# Minibinder substitutions against a family 9 glycosyltransferase

The target was a glycosyltransferase family 9 protein from Spirosoma telluris.

Target sequence: MYYFVAGAGQDFRVWPADRFAEVARYLLETYPNQHIVLTGASNEMSYADAFLAYIPESERVLNLTGKLSIAELIYVLSKADVLIANETGIVHLAASTNTPTIVISQGKSLVRWHPYLPPLQGRIVHLYPEYIEQNRNNLSAIAPKFNPESLFPITIIEPDRAIRQLNVFLKRGVSFQ

Starting binder sequence: SLAKLFRQQEKLLLSANYTPEEREYKLEAFVEGLEELVEEEVEAEDDLDEEEKEEKIKELRKEISKLAKELRKKLREQ

Predicted starting complex, target first:
């Protein structure tokens, strides 16, 4: 099982490393059989180092930043139980591999590129600023405010929301009443 | 190579019990993601100036568009 923190091509669109690390610590503590695979371009190595500094050393964490071809990345995604990423091209690849995905999103390009429609709805899940979340039933009306850029910093997305969605994907909802 | 990536994508799309609409949507997603990642790889190259990067991206986009058209046709014939 693999979970990874995607590097974005632009720093201002990247969820802070300590926030990805908070989710990673939760995963490692709560799901002892889960592994973490880091991916990203070679120019994102300093971000990977920052992330690794916030989590305990573990044999369940593998840093492949700068080491995967696109073909290898597609393979890794096809085997992953969940992807956690910023809004980058990796999310579209994960959609093509049907990989459960949590996207940390400012809402940039709302409606043009996301959220995904059936059959990918519920598979690729964008976590948006509260303003967008409150308007989920009327996204076309607010979309112009998010094209080409978002009104909100990426930091408005709190780690607890990603953790809740992670549990949805990994627990498979065994309910006992 | 891009052709190899498209052959791999074809195999993935045909190996699952997807509807034609699902295959088209997933192919569109694949194309978008591939274009973004390929462009990021080119932009990261230290050996190229900005004009060389633009030309390489243009060539790669043309090849991706051609391969996507060919794959879309194959999927519709299934």
């Amino acid at each position: 099982m693999y979970y990874f923190v995607a590097g974005a091509g632009q720093d201002f669109r990247v969820w802070p490393a300590d926030r990805f690390a908070e989710v990673a610590r939760y995963l490692l503590e709560t799901y002892p059989n889960q592994h973490i695979v880091l991916t990203g371009a070679s120019n994102e190595m300093s971000y990977a180092d920052a992330f690794l500094a916030y989590i305990p050393e573990s044999e369940r964490v593998l840093n492949l930043t700068g080491k995967l071809s696109i073909a290898e990345l597609i393979y890794v995604l096809s085997k992953a139980d969940v992807l956690i990423a910023n809004e980058t091209g990796i999310v579209h690849l994960a959609a093509s591999t049907n990989t459960p995905t949590i996207v940390i999103s400012q809402g940039k390009s709302l409606v043009r590129w996301h959220p995904y429609l059936p059959p990918l709805q519920g598979r690729i899940v964008h976590l948006y600023p509260e303003y967008i979340e409150q308007n989920r039933n009327n996204l076309s009306a607010i979309a112009p405010k998010f094209n080409p850029e978002s009104l909100f910093p990426i930091t408005i997305i709190e780690p607890d929301r990603a953790i809740r969605q992670l549990n949805v994907f990994l627990k498979r909802g065994v309910s006992f009443q | 190579s891009l052709a190899k990536l498209f052959r791999q994508q074809e195999k993935l799309l045909l190996s699952a019990n997807y509807t034609p609409e699902e295959r088209e949507y997933k192919l569109e997603a694949f194309v978008e993601g591939l274009e973004e990642l390929v462009e990021e790889e080119v932009e990261a190259e230290d050996d190229l100036d900005e004009e060389e990067k633009e030309e390489k991206i243009k060539e790669l986009r043309k090849e991706i568009s051609k391969l996507a058209k060919e794959l879309r046709k194959k999927l519709r014939e299934q």

All structures and binding effects described here came from computation, not measurement.

## Step 1: L5K

L5K, in the binder's first helix, was predicted to weaken binding and was dropped. Leucine had rested against target I70 and A71, whereas the lysine variant could not be placed reliably. A charged side chain probably suited this nonpolar patch poorly.

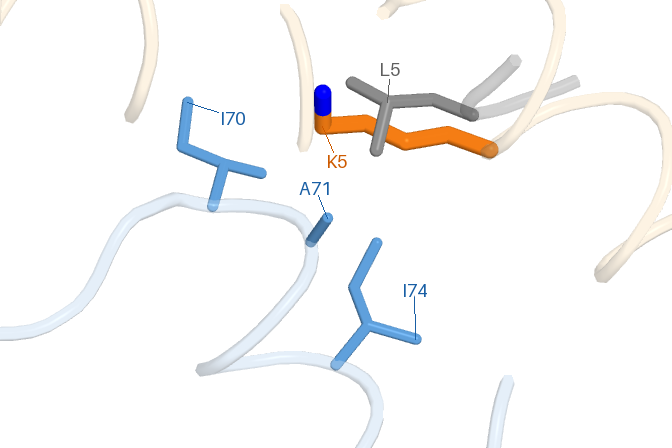
L5K beside target I70, A71 and I74, with the old side chain gray, the new one orange and target residues blue. Only one of the repeated predictions is pictured each time, with dashes for its possible hydrogen bonds; only those that persist from model to model count as bonds in the text.

## Step 2: Q8R and E36D

Q8R with E36D ranked worse, and neither was kept. Arginine only grazed target I74 and S96, while the shorter aspartate, in the second helix, lost glutamate's hydrogen bond to the backbone of target G89. The binder also shifted, so neither substitution could be blamed alone.

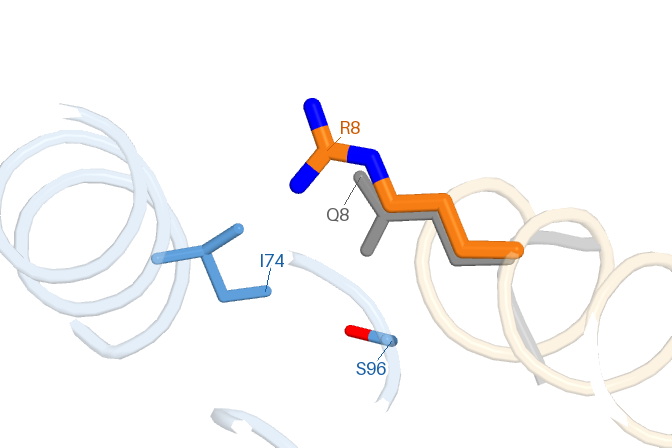
Q8R near target I74 and S96, with the old binder laid onto the new pose.

## Step 3: L12M

L12M left predicted affinity about the same and was not adopted. In the first helix, leucine had skimmed target I74 and T97. Methionine lay more firmly against T97, to no evident benefit.

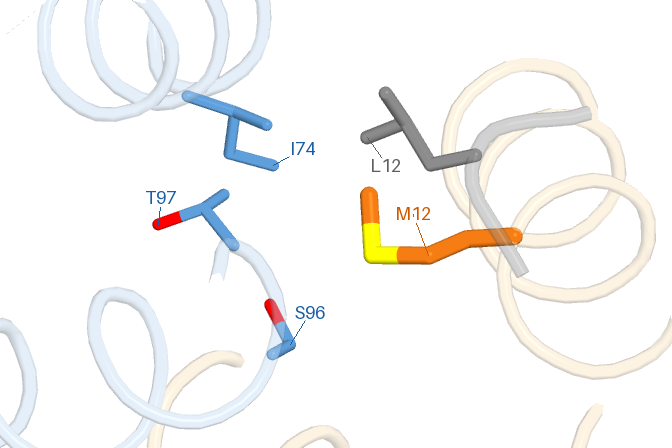
L12M with target I74, S96 and T97.

## Step 4: L12F and E36S

L12F plus E36S ranked about level with the working design, which stayed as it was. Phenylalanine leaned on target T97, while serine gave up the hydrogen bond to target G89. That bond may have been dispensable, or the larger ring may have offset its loss.

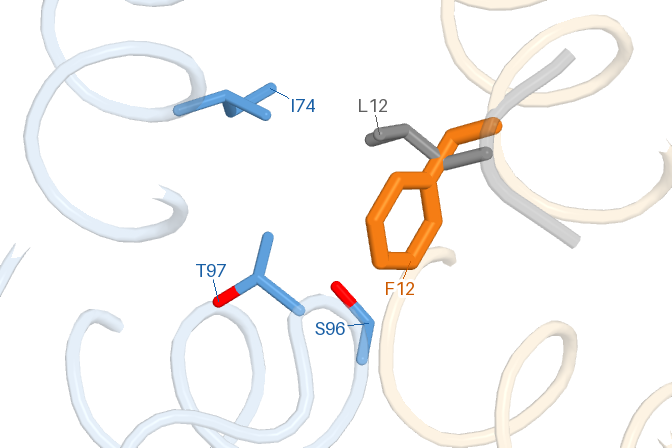
L12F with target I74, S96 and T97.

## Step 5: L37D

L37D was computed to be strongly unfavorable and was discarded. This second-helix leucine had sat against target L93, and aspartate yielded no dependable binding arrangement. The likely cost was forcing a carboxylate, which prefers water, into a hydrophobic contact.

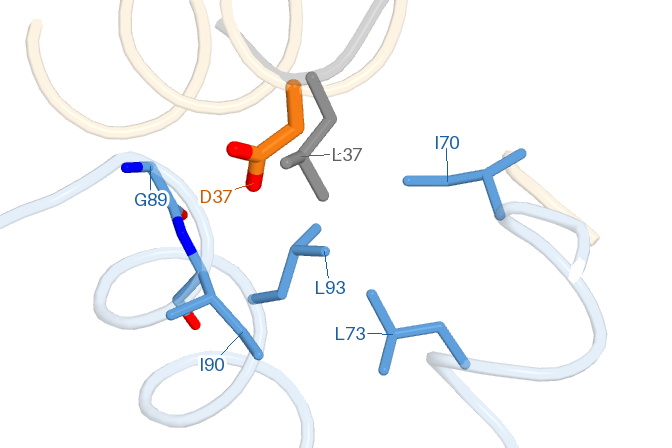
L37D among target I70, L73, G89, I90 and L93.

## Step 6: L5P and A29Q

Predicted affinity increased greatly with L5P and A29Q, and both entered the working design. Proline preserved leucine's contacts with target I70 and A71. In the second helix, alanine had scarcely reached the target, but glutamine hydrogen-bonded to target H92 and Y116 and nestled against A95 and W113. Elsewhere, binder K4 met target A71, binder K26 bonded to the backbone of target S96, and binder A44 reached target N43.

Filling an underused space with a hydrogen-bonding amide was a plausible source of the gain, although the two substitutions were never tested separately.

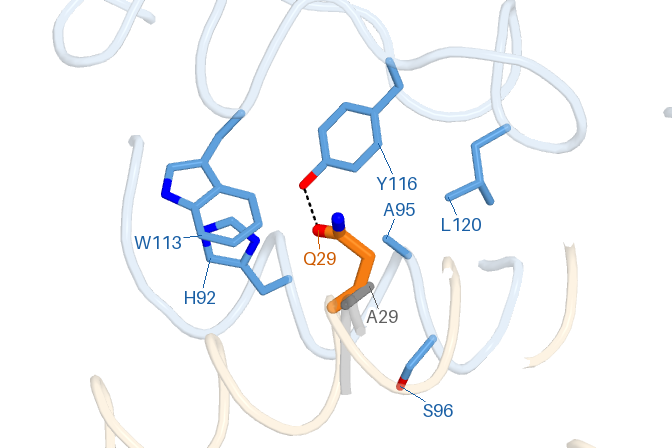
A29Q among target H92, A95, S96, W113, Y116 and L120.

## Step 7: Y25I and K26V

The second-helix pair Y25I and K26V lowered predicted affinity and was rejected. Tyrosine had lain against target L117 and L120 and hydrogen-bonded to the L117 backbone, whereas isoleucine merely brushed target P118. Valine touched target S96 but lacked lysine's bonds to the backbone of target A95 and S96. Losing either polar group could have explained the decline.

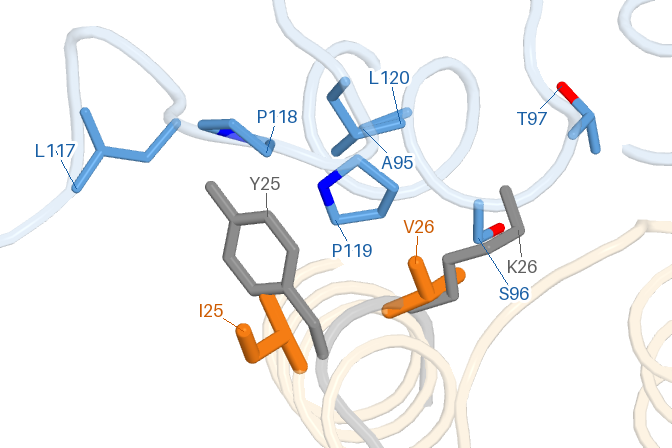
K26V and Y25I with target A95, S96, T97 and L117 through L120.

## Step 8: Q8E and E28L

Q8E and E28L together were computed to be roughly neutral and were not carried forward. Glutamate at binder position 8 kept contact with target I74 and added Y75, but lost glutamine's hydrogen bond to the backbone of target A71, perhaps an even trade. Binder position 28 had no lasting target contact with either side chain.

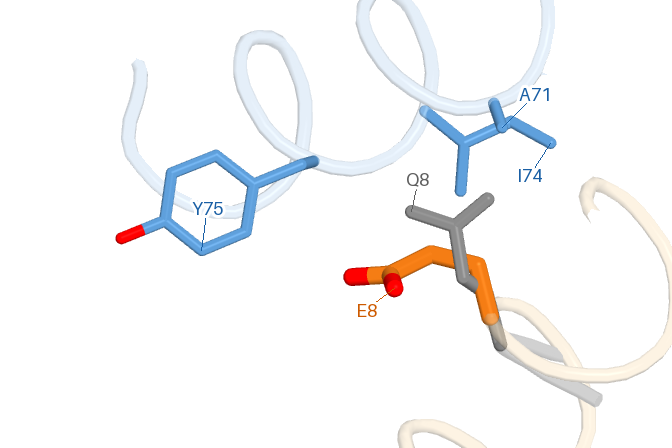
Q8E beside target A71, I74 and Y75.

## Step 9: F30L and E41Q

F30L with E41Q was predicted to strengthen binding, and both joined the working design. Phenylalanine had pressed on target I74, L93 and S96, which leucine touched only lightly. Glutamine settled against target I70, which glutamate had hardly reached. Binder Q29 and L34 gained contacts with target S96 and L93, respectively, while binder Q8 let go of target A71.

A smaller residue at position 30 may have let its neighbors settle, or a neutral one at 41 may have better suited nonpolar I70.

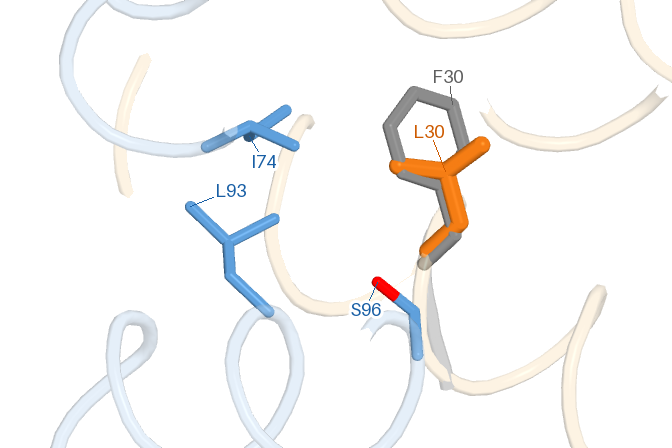
F30L beside target I74, L93 and S96.

## Step 10: L12N and A44S

With L12N and A44S, predicted affinity was much lower, so both were dropped. Asparagine lost leucine's contact with target T97, and serine held only a faint version of alanine's contact with target N43. Binder K26 also lost its bond to the backbone of target S96. One or both positions apparently preferred a nonpolar side chain.

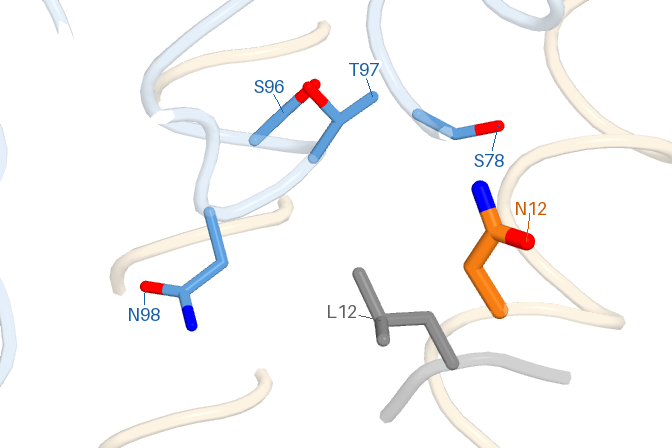
L12N with target S78, S96, T97 and N98.

## Step 11: Q41F

Q41F made little difference to predicted affinity, and glutamine stayed. The ring retained contact with target I70 and extended to target A41, while the backbone of binder A44 gained a hydrogen bond to target S42. The contacts did not explain why these additions brought no benefit.

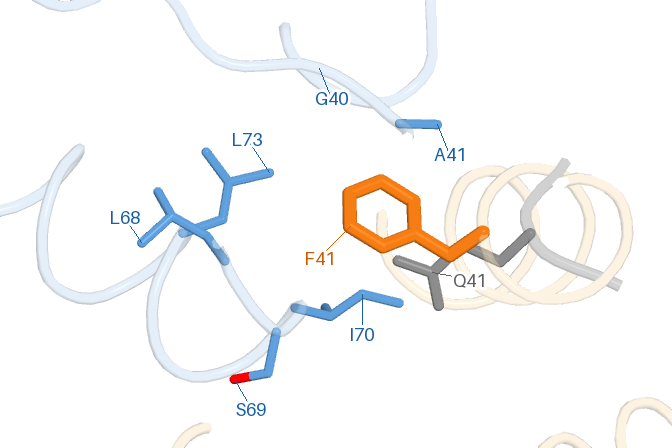
Q41F among target G40, A41, L68, S69, I70 and L73.

## Step 12: L34H and E40K

The combination of L34H and E40K ranked far worse and was set aside. Unlike the glutamate it replaced, lysine reached target A41 and formed a salt bridge with target E44. Histidine still met target L93, but brought a polar ring to a hydrophobic contact. Binder Y25 also lost its bond to target L117 and its contact with L120. These costs may have outweighed any benefit from the salt bridge.

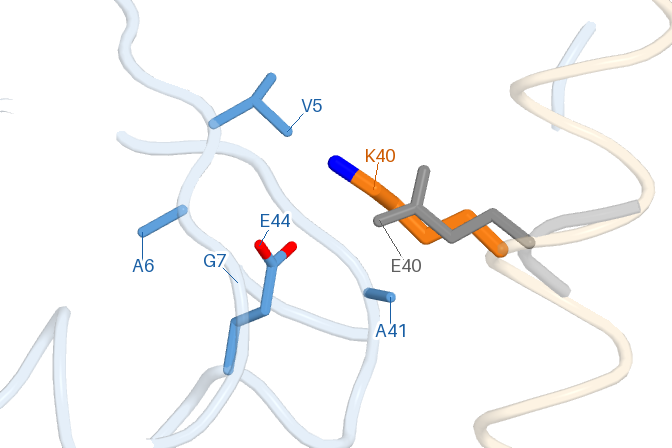
E40K near target V5, A6, G7, A41 and E44.

## Step 13: Q9G

Q9G, in the first helix, was computed to be favorable and became part of the working design. Glutamine had only grazed target S96, and glycine only grazed target I74, so the effect was probably indirect. Binder P5 moved from target I74 back to I70, and binder Q8 gained contacts with target A71 and I74. Removing the side chain may have seated the helix better, even though binder K26 lost its bonds to the backbone of target A95 and S96.

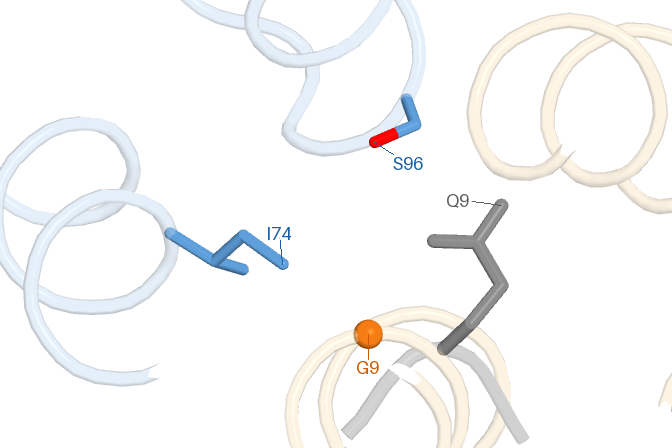
Q9G beside target I74 and S96.

## Step 14: L34F and E36V

Predicted affinity decreased sharply with L34F and E36V, and the working design was unchanged. Phenylalanine added target I70 and I74 to leucine's contact with L93. Valine stayed against target G89 without glutamate's hydrogen bond, and binder K26 lost its hold on target N98 and L120. Since losing the G89 bond had been tolerated in step 4, the ring's bulk was a reasonable suspect, though valine's poor fit to helices could also have contributed.

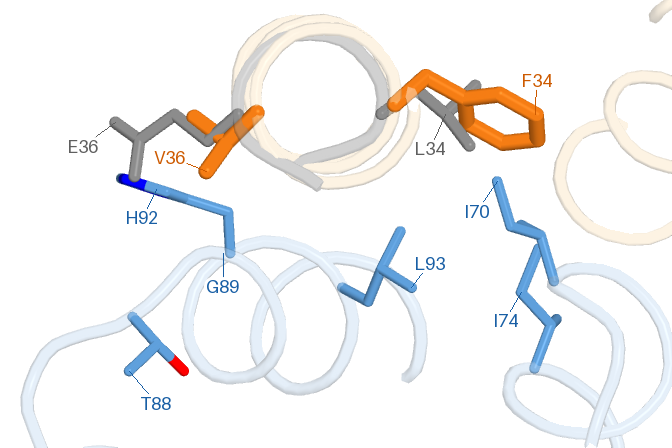
L34F and E36V with target I70, I74, T88, G89, H92 and L93.

## Step 15: K26L and E32I

K26L and E32I together were predicted to weaken binding and were not retained. Leucine kept lysine's contacts with target S96 and L120 but could not replace its hydrogen bond to target N98. Isoleucine lay against target H92 and W113, as glutamate had. The missing bond was a possible cause, though the pairing left this unresolved.

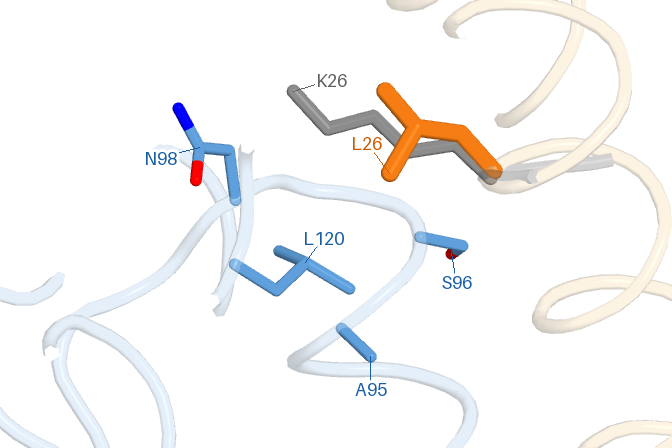
K26L with target A95, S96, N98 and L120.

## Step 16: L34P

L34P ranked far worse and was discarded. Leucine had rested on target L93, while the proline variant gave no trustworthy model of the complex. Proline lacks the backbone NH needed for helical hydrogen bonding, so it probably disrupted the middle of the second helix. At binder position 5, near the start of a helix, that lack would have mattered less.

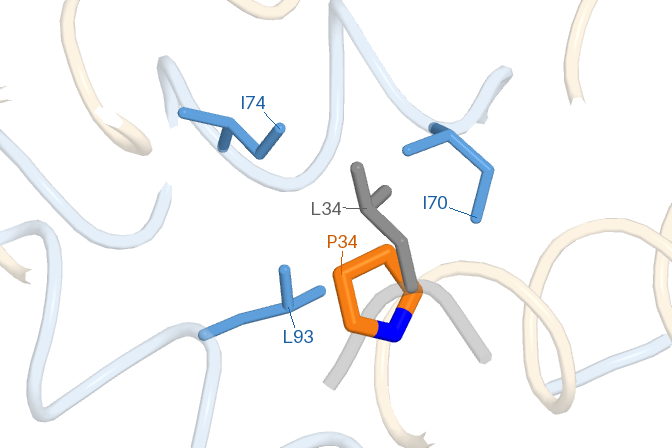
L34P beside target I70, I74 and L93.

## Step 17: L37M

Predicted affinity was essentially unchanged by L37M, so leucine remained. Methionine preserved the contacts with target G89 and L93 and added L73. Taken with L37D, this suggested that hydrophobic character mattered more here than exact shape.

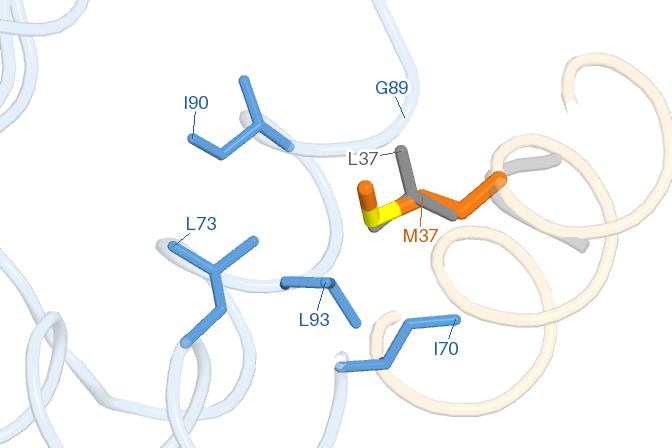
L37M among target I70, L73, G89, I90 and L93.

## Final design

The best design emerged from step 13 and carried L5P, Q9G, A29Q, F30L and E41Q. It ranked far better than the starting binder, and its interface was predicted with confidence.

Final sequence: SLAKPFRQGEKLLLSANYTPEEREYKLEQLVEGLEELVEEQVEAEDDLDEEEKEEKIKELRKEISKLAKELRKKLREQ

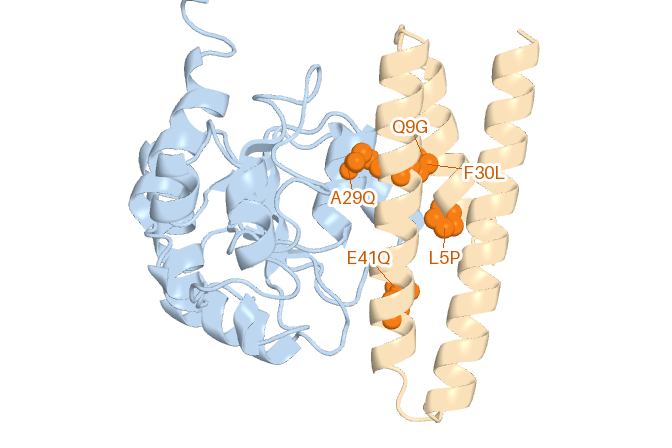
The final complex, with the target pale blue, the binder pale orange and side chains that differ from the start as orange spheres.

## What the predictions favored

The binder's second helix carried most of the interface. The predictions favored hydrophobic side chains against target L93: leucine at binder position 34, and leucine or methionine at 37. They also favored designs whose side chains combined packing with hydrogen bonds, namely binder Q29 to target H92 and Y116, binder Y25 to the backbone of target L117, and binder K26 to target N98. Binder E22, E32 and E36 added contacts with target P119, the H92 and W113 pair, and G89, respectively.

On the first helix, the better designs had a nonpolar residue at position 5 against target I70 and A71, glycine at 9, and a hydrophobic residue at 12. Binder L30 and Q41 were favored as a pair, and many of the other preferences likewise rested on paired substitutions.

The changes to avoid were lysine at binder position 5, aspartate at 37 and proline at 34. With less certainty, the predictions also disfavored rings at 34, polar replacements at 12 and 44 together, and removal of the hydrogen-bonding groups at 25 and 26. Extra contacts alone, even a salt bridge, did not ensure higher predicted affinity.